Mutating a nanobody against S-adenosylmethionine decarboxylase

The target was S-adenosylmethionine decarboxylase: MWIDWTDGAAYCLGQMNRDCWYLYTLSHPFGEGDEWRGVNEPDQTLEVLMMDLDTDAMQIFTRQASSDARQATQKSGIHKILPGVQIDDFLFDPCGYSMNGILANGSYMTIHVTPEPHCSYVSFESNIPMASYRDVLVRVLACFRPAKFIMTVFANKGSVALSSHKELDGATHIGAYQRKDLHSCQFHKYHLTYAHYVKFPS

The starting nanobody, numbered sequentially rather than by an antibody scheme: QVKLEESGGGLVQAGGSLRLSCAASGRTFILHSMGWFRQTPGKERELVAAIKIGTGRTHYADSVKGRFTISRDNAKSTVYLQMNSLKPEDTAVYYCAALDLFELKVYWGPGTQVTVSS

Predicted structure:
């Protein structure tokens, strides 16, 4: 279901009825302040949401396997996802991990890891402007090795990421991951791409 | 499976304050975002405030900006709505909602009544 709005970036996901959820995926911490930007100011958000992750990959984010956050960051390869990122990381006791990263161009990245085996979950978010997120996605997947993931790209008309859905239309897989769903939705100021991938056993 | 339960509703005089809580239970690690909607009789539910669980980014409807604050406590899987400077127009049933992007599903609480008297 698709909804048009006047005052910011929002999208609706769910069944085609009145019980829709509205999501606001603005790239800045102060959404109302950024709503006054013109259509030509680029704005994009990439999210990768991952579930049922490889147990060896998740072990890195425990105090048993890593003595501090820096060690977890380096063992996992998180520091290589966006080269040049300045990282502020944290390793929770007994497990769990969070990081915020800033690039020289002002772009950010954020990762949260829930490593518990029965409910493992990792989120990645960045506002880095790229015409293709394929290489970033491959690096993220290599760090965490999920059984399944969601990729979303939310981009306005000024963003180089606006047409990222066209690249996905041409390929139904990324490595061992097969695409189960692809949704493309044009809102008033923003375009949303949603893709759901599942890893098949080989 | 996720369950949501709201608390903190009630009767308050105009200019007063209330704090709503929404406790999530079950597979709460799958939730992308949570928020508050409100509904008056004969009208559609409207978004009041929302928060991304991972980043803490927030959004507010124009009618509540500056008066309401949404926050989270991830350790308790709970989201709060602090409502200040309440007006009679804020009278509604307030619903907590949570979004699961993997199943494209919205979970709803049963709702809590907020009544603001003149």
């Amino acid at each position: 279901m698709w909804i048009d709005w006047t005052d910011g970036a929002a999208y609706c996901l769910g069944q085609m009825n009145r019980d829709c959820w509205y999501l606001y995926t603005l790239s800045h911490p102060f959404g109302e302040g950024d709503e006054w930007r013109g259509v030509n100011e680029p704005d994009q958000t990439l999210e990768v949401l991952m579930m049922d992750l490889d147990t060896d990959a998740m072990q890195i984010f425990t105090r048993q396997a890593s003595s501090d956050a820096r060690q977890a960051t380096q063992k996992s390869g998180i520091h290589k996802i966006l080269p040049g990122v300045q990282i502020d990381d944290f390793l929770f006791d007994p497990c769990g991990y969070s990081m915020n990263g800033i690039l020289a161009n002002g772009s950010y990245m954020t990762i949260h890891v829930t490593p518990e085996p029965h409910c493992s979950y990792v989120s990645f978010e960045s506002n880095i402007p790229m015409a293709s997120y394929r290489d970033v996605l491959v690096r993220v997947l290599a760090c965490f090795r999920p059984a399944k993931f969601i990729m979303t790209v939310f981009a306005n008309k000024g963003s180089v990421a606006l047409s990222s859905h066209k690249e996905l239309d041409g390929a139904t897989h990324i490595g061992a991951y097969q695409r189960k769903d692809l949704h493309s939705c044009q809102f008033h100021k923003y375009h949303l791409t949603y893709a759901h991938y599942v890893k098949f056993p080989s | 499976q996720v369950k949501l339960e709201e608390s903190g509703g009630g009767l308050v005089q105009a200019g007063g304050s209330l704090r709503l809580s929404c406790a999530a239970s079950g597979r709460t690690f799958i939730l992308h975002s949570m928020g508050w909607f409100r509904q008056t009789p004969g009208k559609e539910r409207e978004l009041v405030a929302a928060i991304k669980i991972g980043t803490g980014r927030t959004h507010y409807a124009d009618s509540v900006k500056g008066r309401f604050t949404i926050s989270r406590d991830n350790a308790k899987s709970t989201v709060y709505l602090q409502m200040n400077s309440l007006k009679p127009e804020d009278t509604a049933v307030y619903y907590c909602a949570a979004l699961d992007l993997f199943e494209l599903k919205v979970y709803w609480g049963p709702g809590t009544q907020v009544t603001v008297s003149s």

All structures and outcomes here come from comparing computed predictions, and none was measured.

The first mutant was T55S, in the binder's CDR2, where the threonine only grazed target T110 and E125. Next to the starting design, it was predicted to bind better, and it became the baseline. The serine formed a hydrogen bond with target E125 as the binder shifted position. Dropping the threonine's methyl group probably freed the hydroxyl to approach that carboxylate.

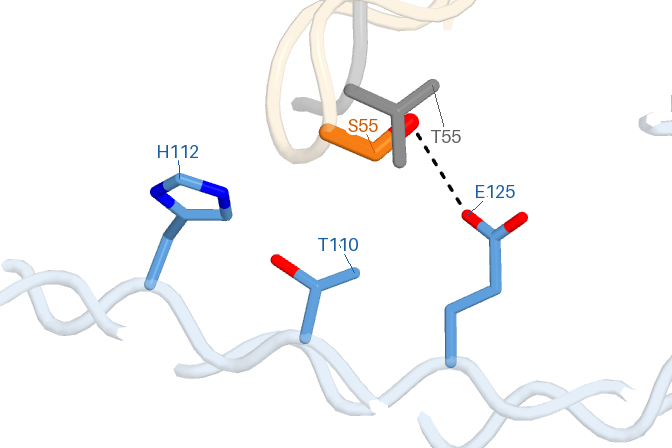
T55S beside target T110, H112 and E125, with the old side chain in gray, the new one in orange and the target's residues in blue. Here and below, any dashes link polar atoms that lie close in one sampled model; the text follows the consensus of the predictions, so the two can differ.

F102W changed a CDR3 phenylalanine that lay against target L49, M50, M51, K148, F149 and I150. Owing to this mutation, the modelled complex strengthened, and W102 was carried forward. In an adjusted pose, the tryptophan kept those neighbors, reached target Y121 and H196, and hydrogen-bonded to Y121. Binder L104 also met target H183. The larger ring likely filled this mostly hydrophobic patch more completely, while offering an NH donor that phenylalanine lacks.

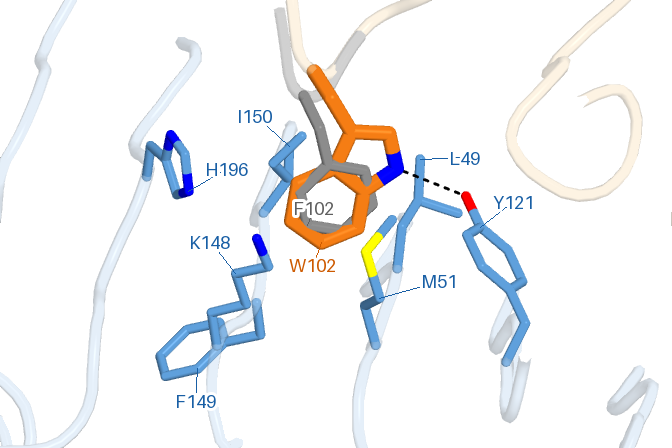
F102W among target L49, M51, Y121, K148, F149, I150 and H196.

T58K replaced a CDR2 threonine that had no lasting contact with the target. Computationally, this mutant bound comparably to the baseline, so T58 stayed. The lysine found no partner either. Elsewhere, binder K52 and R57 picked up target S27 and P29 respectively, while binder A50 left target L26, changes that apparently added up to little.

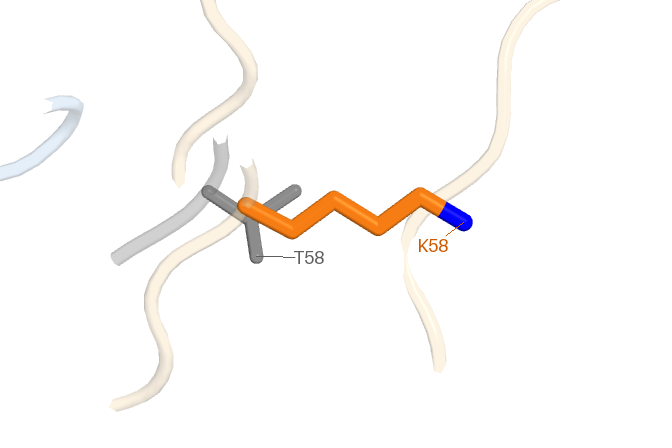
T58K, with no target residue close enough to be drawn.

L101F altered a CDR3 leucine that touched target Y24, L49 and Y194 and made a backbone hydrogen bond to Y194. Following the mutation, the complex was predicted to be less stable, and the leucine was retained. The phenylalanine preserved the hydrogen bond and the contacts with L49 and Y194, but the binder moved and this position lost Y24. A flat, rigid ring may fit that space less well than a smaller, branched side chain.

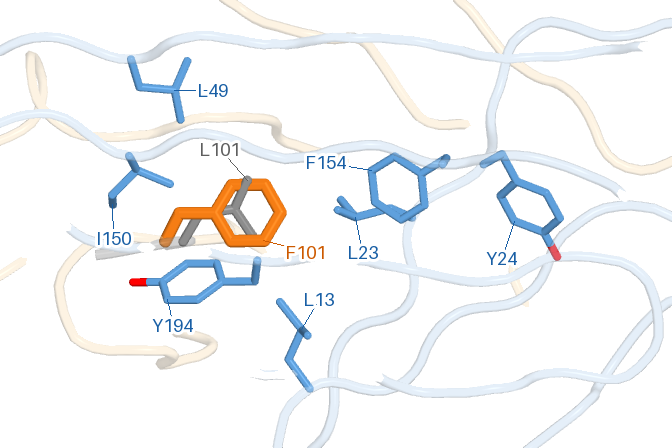
L101F with nearby target residues, including Y24, L49 and Y194.

G54Y put a tyrosine in CDR2 where a glycine had just brushed target H112. Introducing it brought an improvement in predicted binding, and it joined T55S and F102W in the baseline. Y54 rested against target H112, Y121 and S123 and made a backbone hydrogen bond to H112. As the binder resettled, its L47 lost target Y22, and its L99 and L101 lost target Y24. Covering strand surface that glycine could not reach seems to have outweighed those losses.

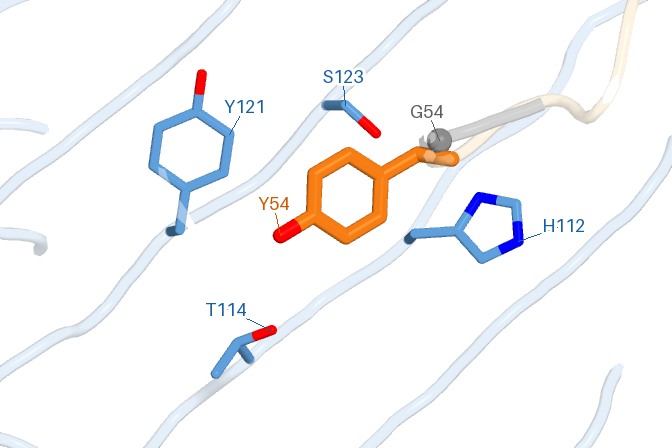
G54Y beside target H112, T114, Y121 and S123.

H32Y exchanged a CDR1 histidine that hydrogen-bonded to target E47. The model suggested that this hindered recognition of the target, so H32 remained. The tyrosine still bonded to E47 and also pressed against target Y24, E47 and L49, while binder F29 reached target M51 in a shifted pose. These added contacts do not explain the decline.

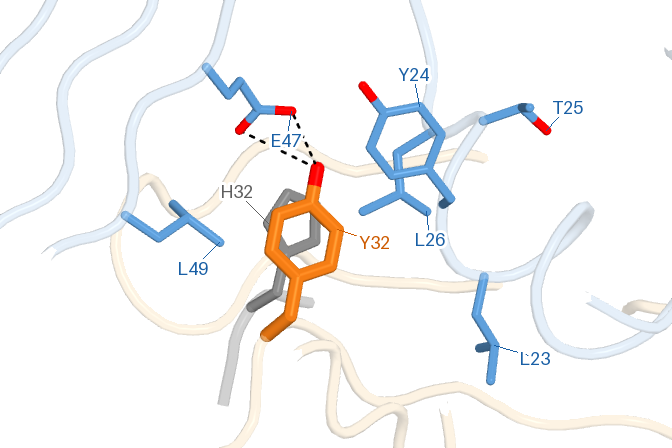
H32Y with target L23, Y24, T25, L26, E47 and L49.

R57L removed a CDR2 arginine that formed a salt bridge with target E125 and both leaned on and hydrogen-bonded to target Y108. Compared with the baseline, the mutant was expected to bind equally well, and it was not adopted. The binder moved, and the leucine only skimmed target T25, S27, Y108 and E125. The arginine's interactions may have been worth less than they looked, perhaps because pairing charged groups means giving up their surrounding water.

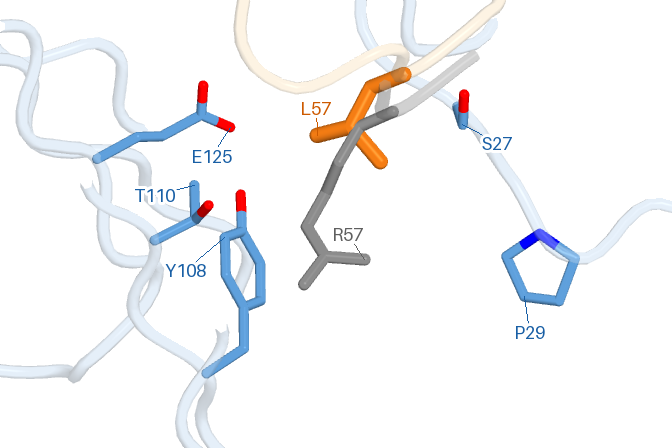
R57L near target S27, P29, Y108, T110 and E125.

R27N, in CDR1, replaced an arginine that made only glancing contact with target M51. In the computation, the binder carrying it bound much like the baseline, which stayed unchanged. The pose shifted and the asparagine had no consistent partner, suggesting that there had been little to lose here.

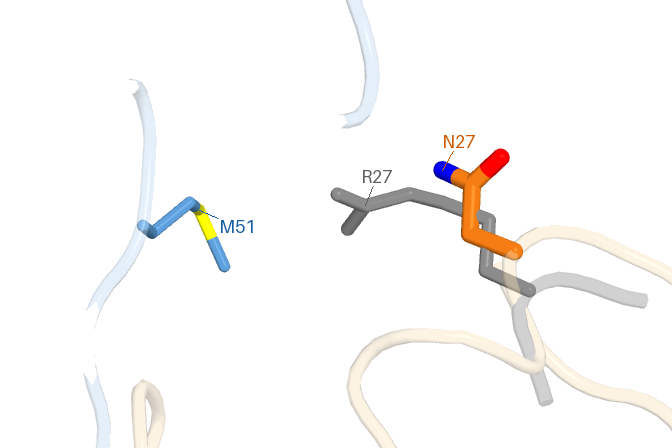
R27N near target M51.

F29W enlarged a CDR1 ring that sat against target C119 and Y121. After this mutation, the modelled complex was equally stable, and F29 was kept. The tryptophan touched the same residues despite a change in pose, so its extra surface apparently found nothing useful to cover.

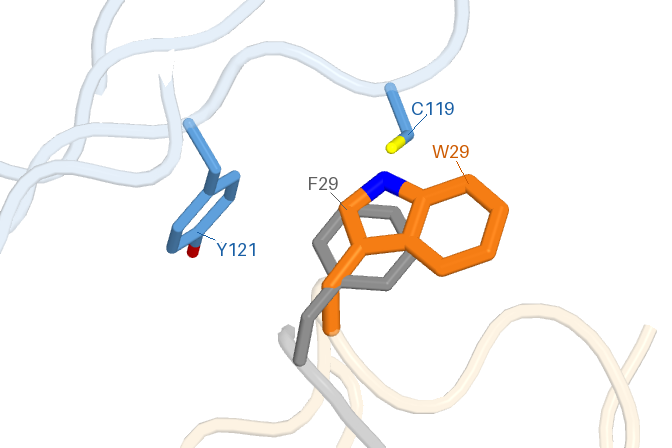
F29W beside target C119 and Y121.

F29R swapped that same phenylalanine, with its contacts to target C119 and Y121, for a flexible, charged side chain. The swap produced no shift in predicted binding and was set aside. The arginine lost Y121 but stayed against C119 and hydrogen-bonded to its backbone. With the binder repositioned, its F37, L99 and V106 met target Y22, C20 and L23 respectively. These gains may have offset the missing ring, or position 29 may simply be tolerant.

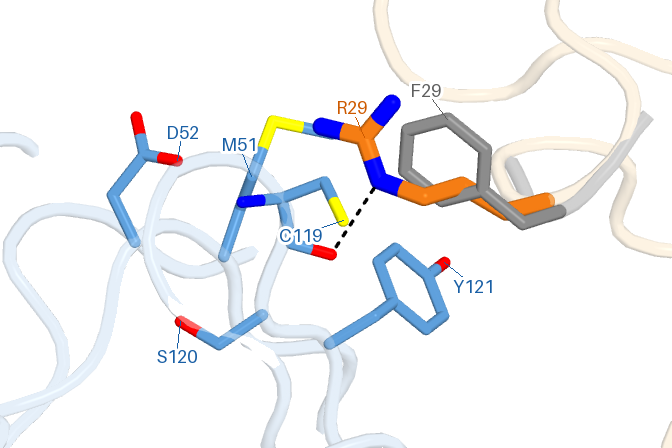
F29R with target M51, D52, C119, S120 and Y121.

I30F changed the neighboring CDR1 isoleucine, which rested on target M51. The model indicated no effect on recognition of the target, and I30 stayed. The binder adjusted and the phenylalanine lay on M51 in turn, probably trading one hydrophobic contact for an equivalent one.

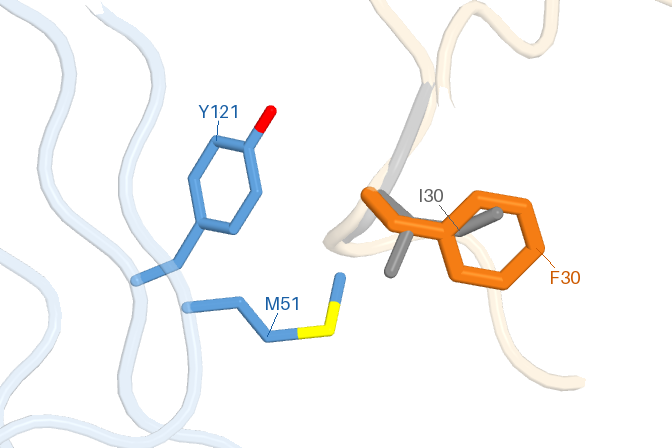
I30F beside target M51 and Y121.

T58L returned to the CDR2 threonine that lacked a regular partner on the target. Set against the baseline, this mutant was predicted to bind just as well, and it was not carried forward. Even in a shifted pose, the leucine only grazed target L26. Together with T58K, this suggested that position 58 lay too far from the surface to matter much.

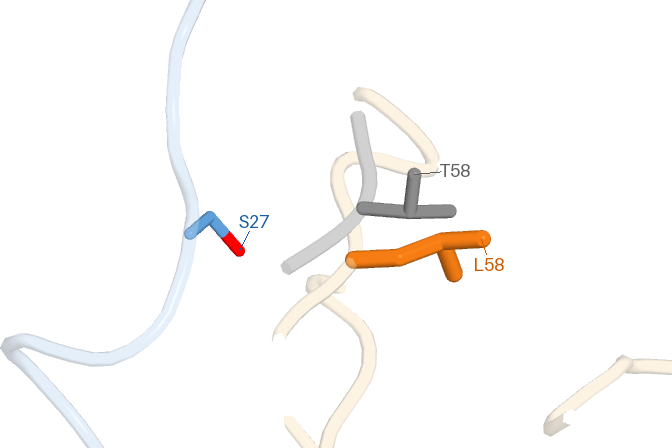
T58L near target S27.

L99S put a small polar residue in CDR3 where a leucine had contacted target L23. With this mutation, the computed complex held together as before, and the baseline kept L99. The serine made only faint contact with target Y22, while the binder moved and its H59 reached target A9. The leucine's contact was presumably either minor or compensated by the rearrangement.

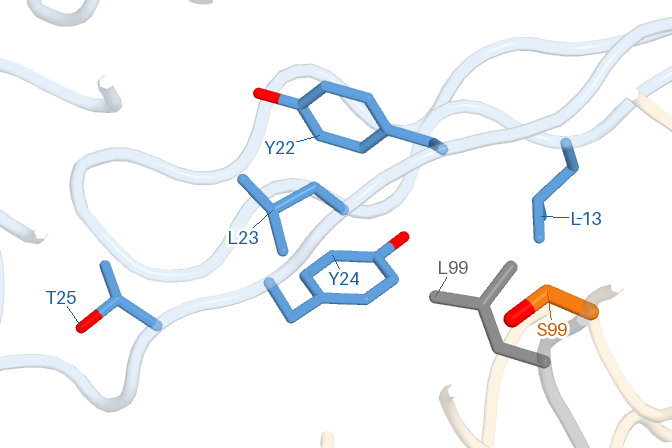
L99S with target L13, Y22, L23, Y24 and T25.

S33M lengthened a CDR1 serine that had no persistent contact with the target. Computationally, the mutant bound on a par with the baseline, so S33 remained. The methionine reached target L23, Y24 and S27. In the altered pose, binder L47 met target L26, binder A50 met target S27, and binder H59 hydrogen-bonded to the backbone of target L26. However, binder H32 lost its hydrogen bond to target E47, which may have cancelled the gains.

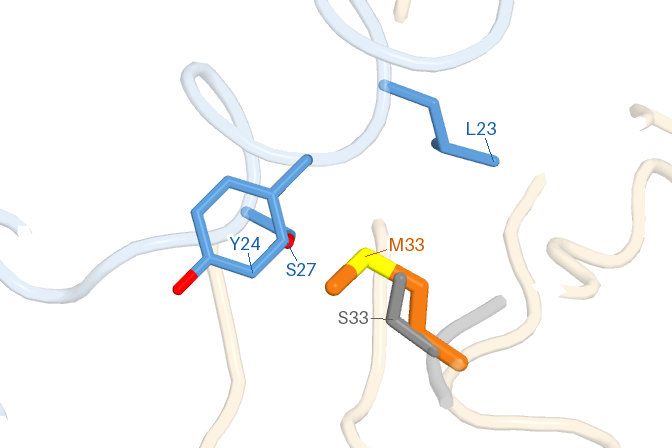
S33M beside target L23, Y24 and S27.

I30W placed a tryptophan where the CDR1 isoleucine touched target M51. Following this change, the predicted complex was less stable, and the mutation was dropped. The tryptophan still contacted M51, but the binder shifted and its W102 lost the hydrogen bond to target Y121. Since phenylalanine had been tolerated here, the still bulkier ring probably disturbed the fit of the nearby CDR3.

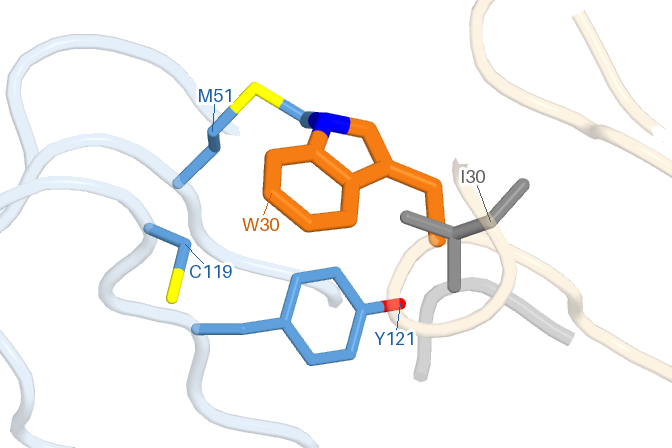
I30W with target M51, C119 and Y121.

H59E replaced a CDR2 histidine that lay against target Y24. Introducing the glutamate gave no real change in expected binding, and H59 was retained. The pose moved and the new side chain held no stable contact, so the histidine's contact with Y24 appeared dispensable.

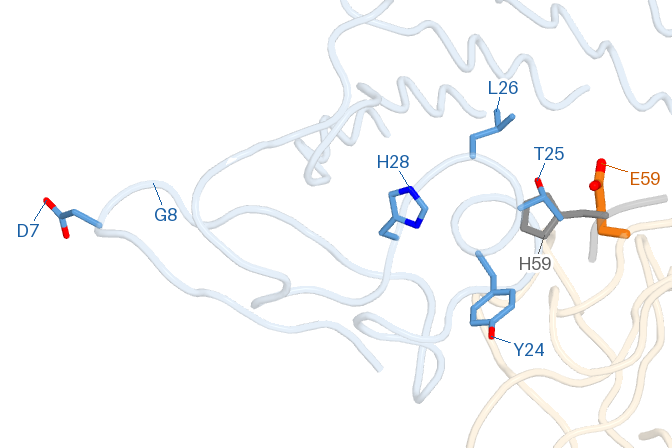
H59E near target D7, G8, Y24, T25, L26 and H28.

The best design overall was G54Y/T55S/F102W, which had a confidently modelled interface and was predicted to bind far better than the starting nanobody.

Its sequence: QVKLEESGGGLVQAGGSLRLSCAASGRTFILHSMGWFRQTPGKERELVAAIKIYSGRTHYADSVKGRFTISRDNAKSTVYLQMNSLKPEDTAVYYCAALDLWELKVYWGPGTQVTVSS

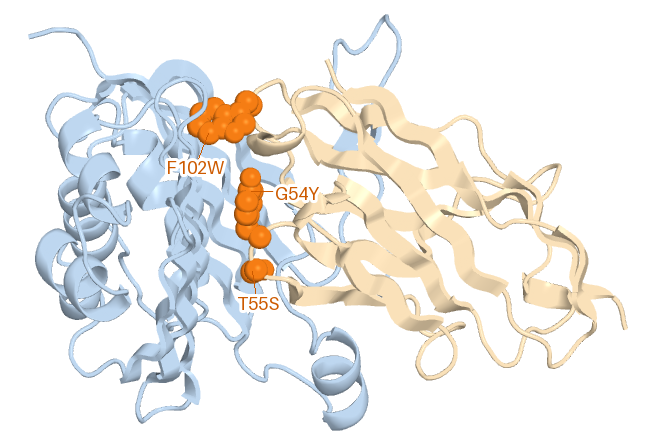
The whole final complex, with the target in pale blue, the binder in pale orange and the side chains of G54Y/T55S/F102W as orange spheres.

Against this target, the predictions favored a binder that fitted closely onto the exposed strands. In CDR3, that meant tryptophan at 102, covering the patch around target L49, M51 and I150 while hydrogen-bonding to Y121, with leucine at 101 against target L49 and Y194. In CDR2, it meant tyrosine at 54 across target H112, Y121 and S123. The target's acidic residues were matched by polar partners: a small serine at 55 for E125 and histidine at 32 for E47. Binder K52 formed salt bridges with both, though it was never mutated and its contribution remained untested.

The predictions were indifferent to the substitutions tried at binder positions 27, 29, 33, 57, 58, 59 and 99, and extra contacts along target L23 to S27 did not in themselves bring a gain. They disfavored phenylalanine at 101, tyrosine at 32 and tryptophan at 30. A larger ring paid off at 54 and 102, where it reached new strand surface around target Y121, but elsewhere added bulk was at best neutral for predicted binding.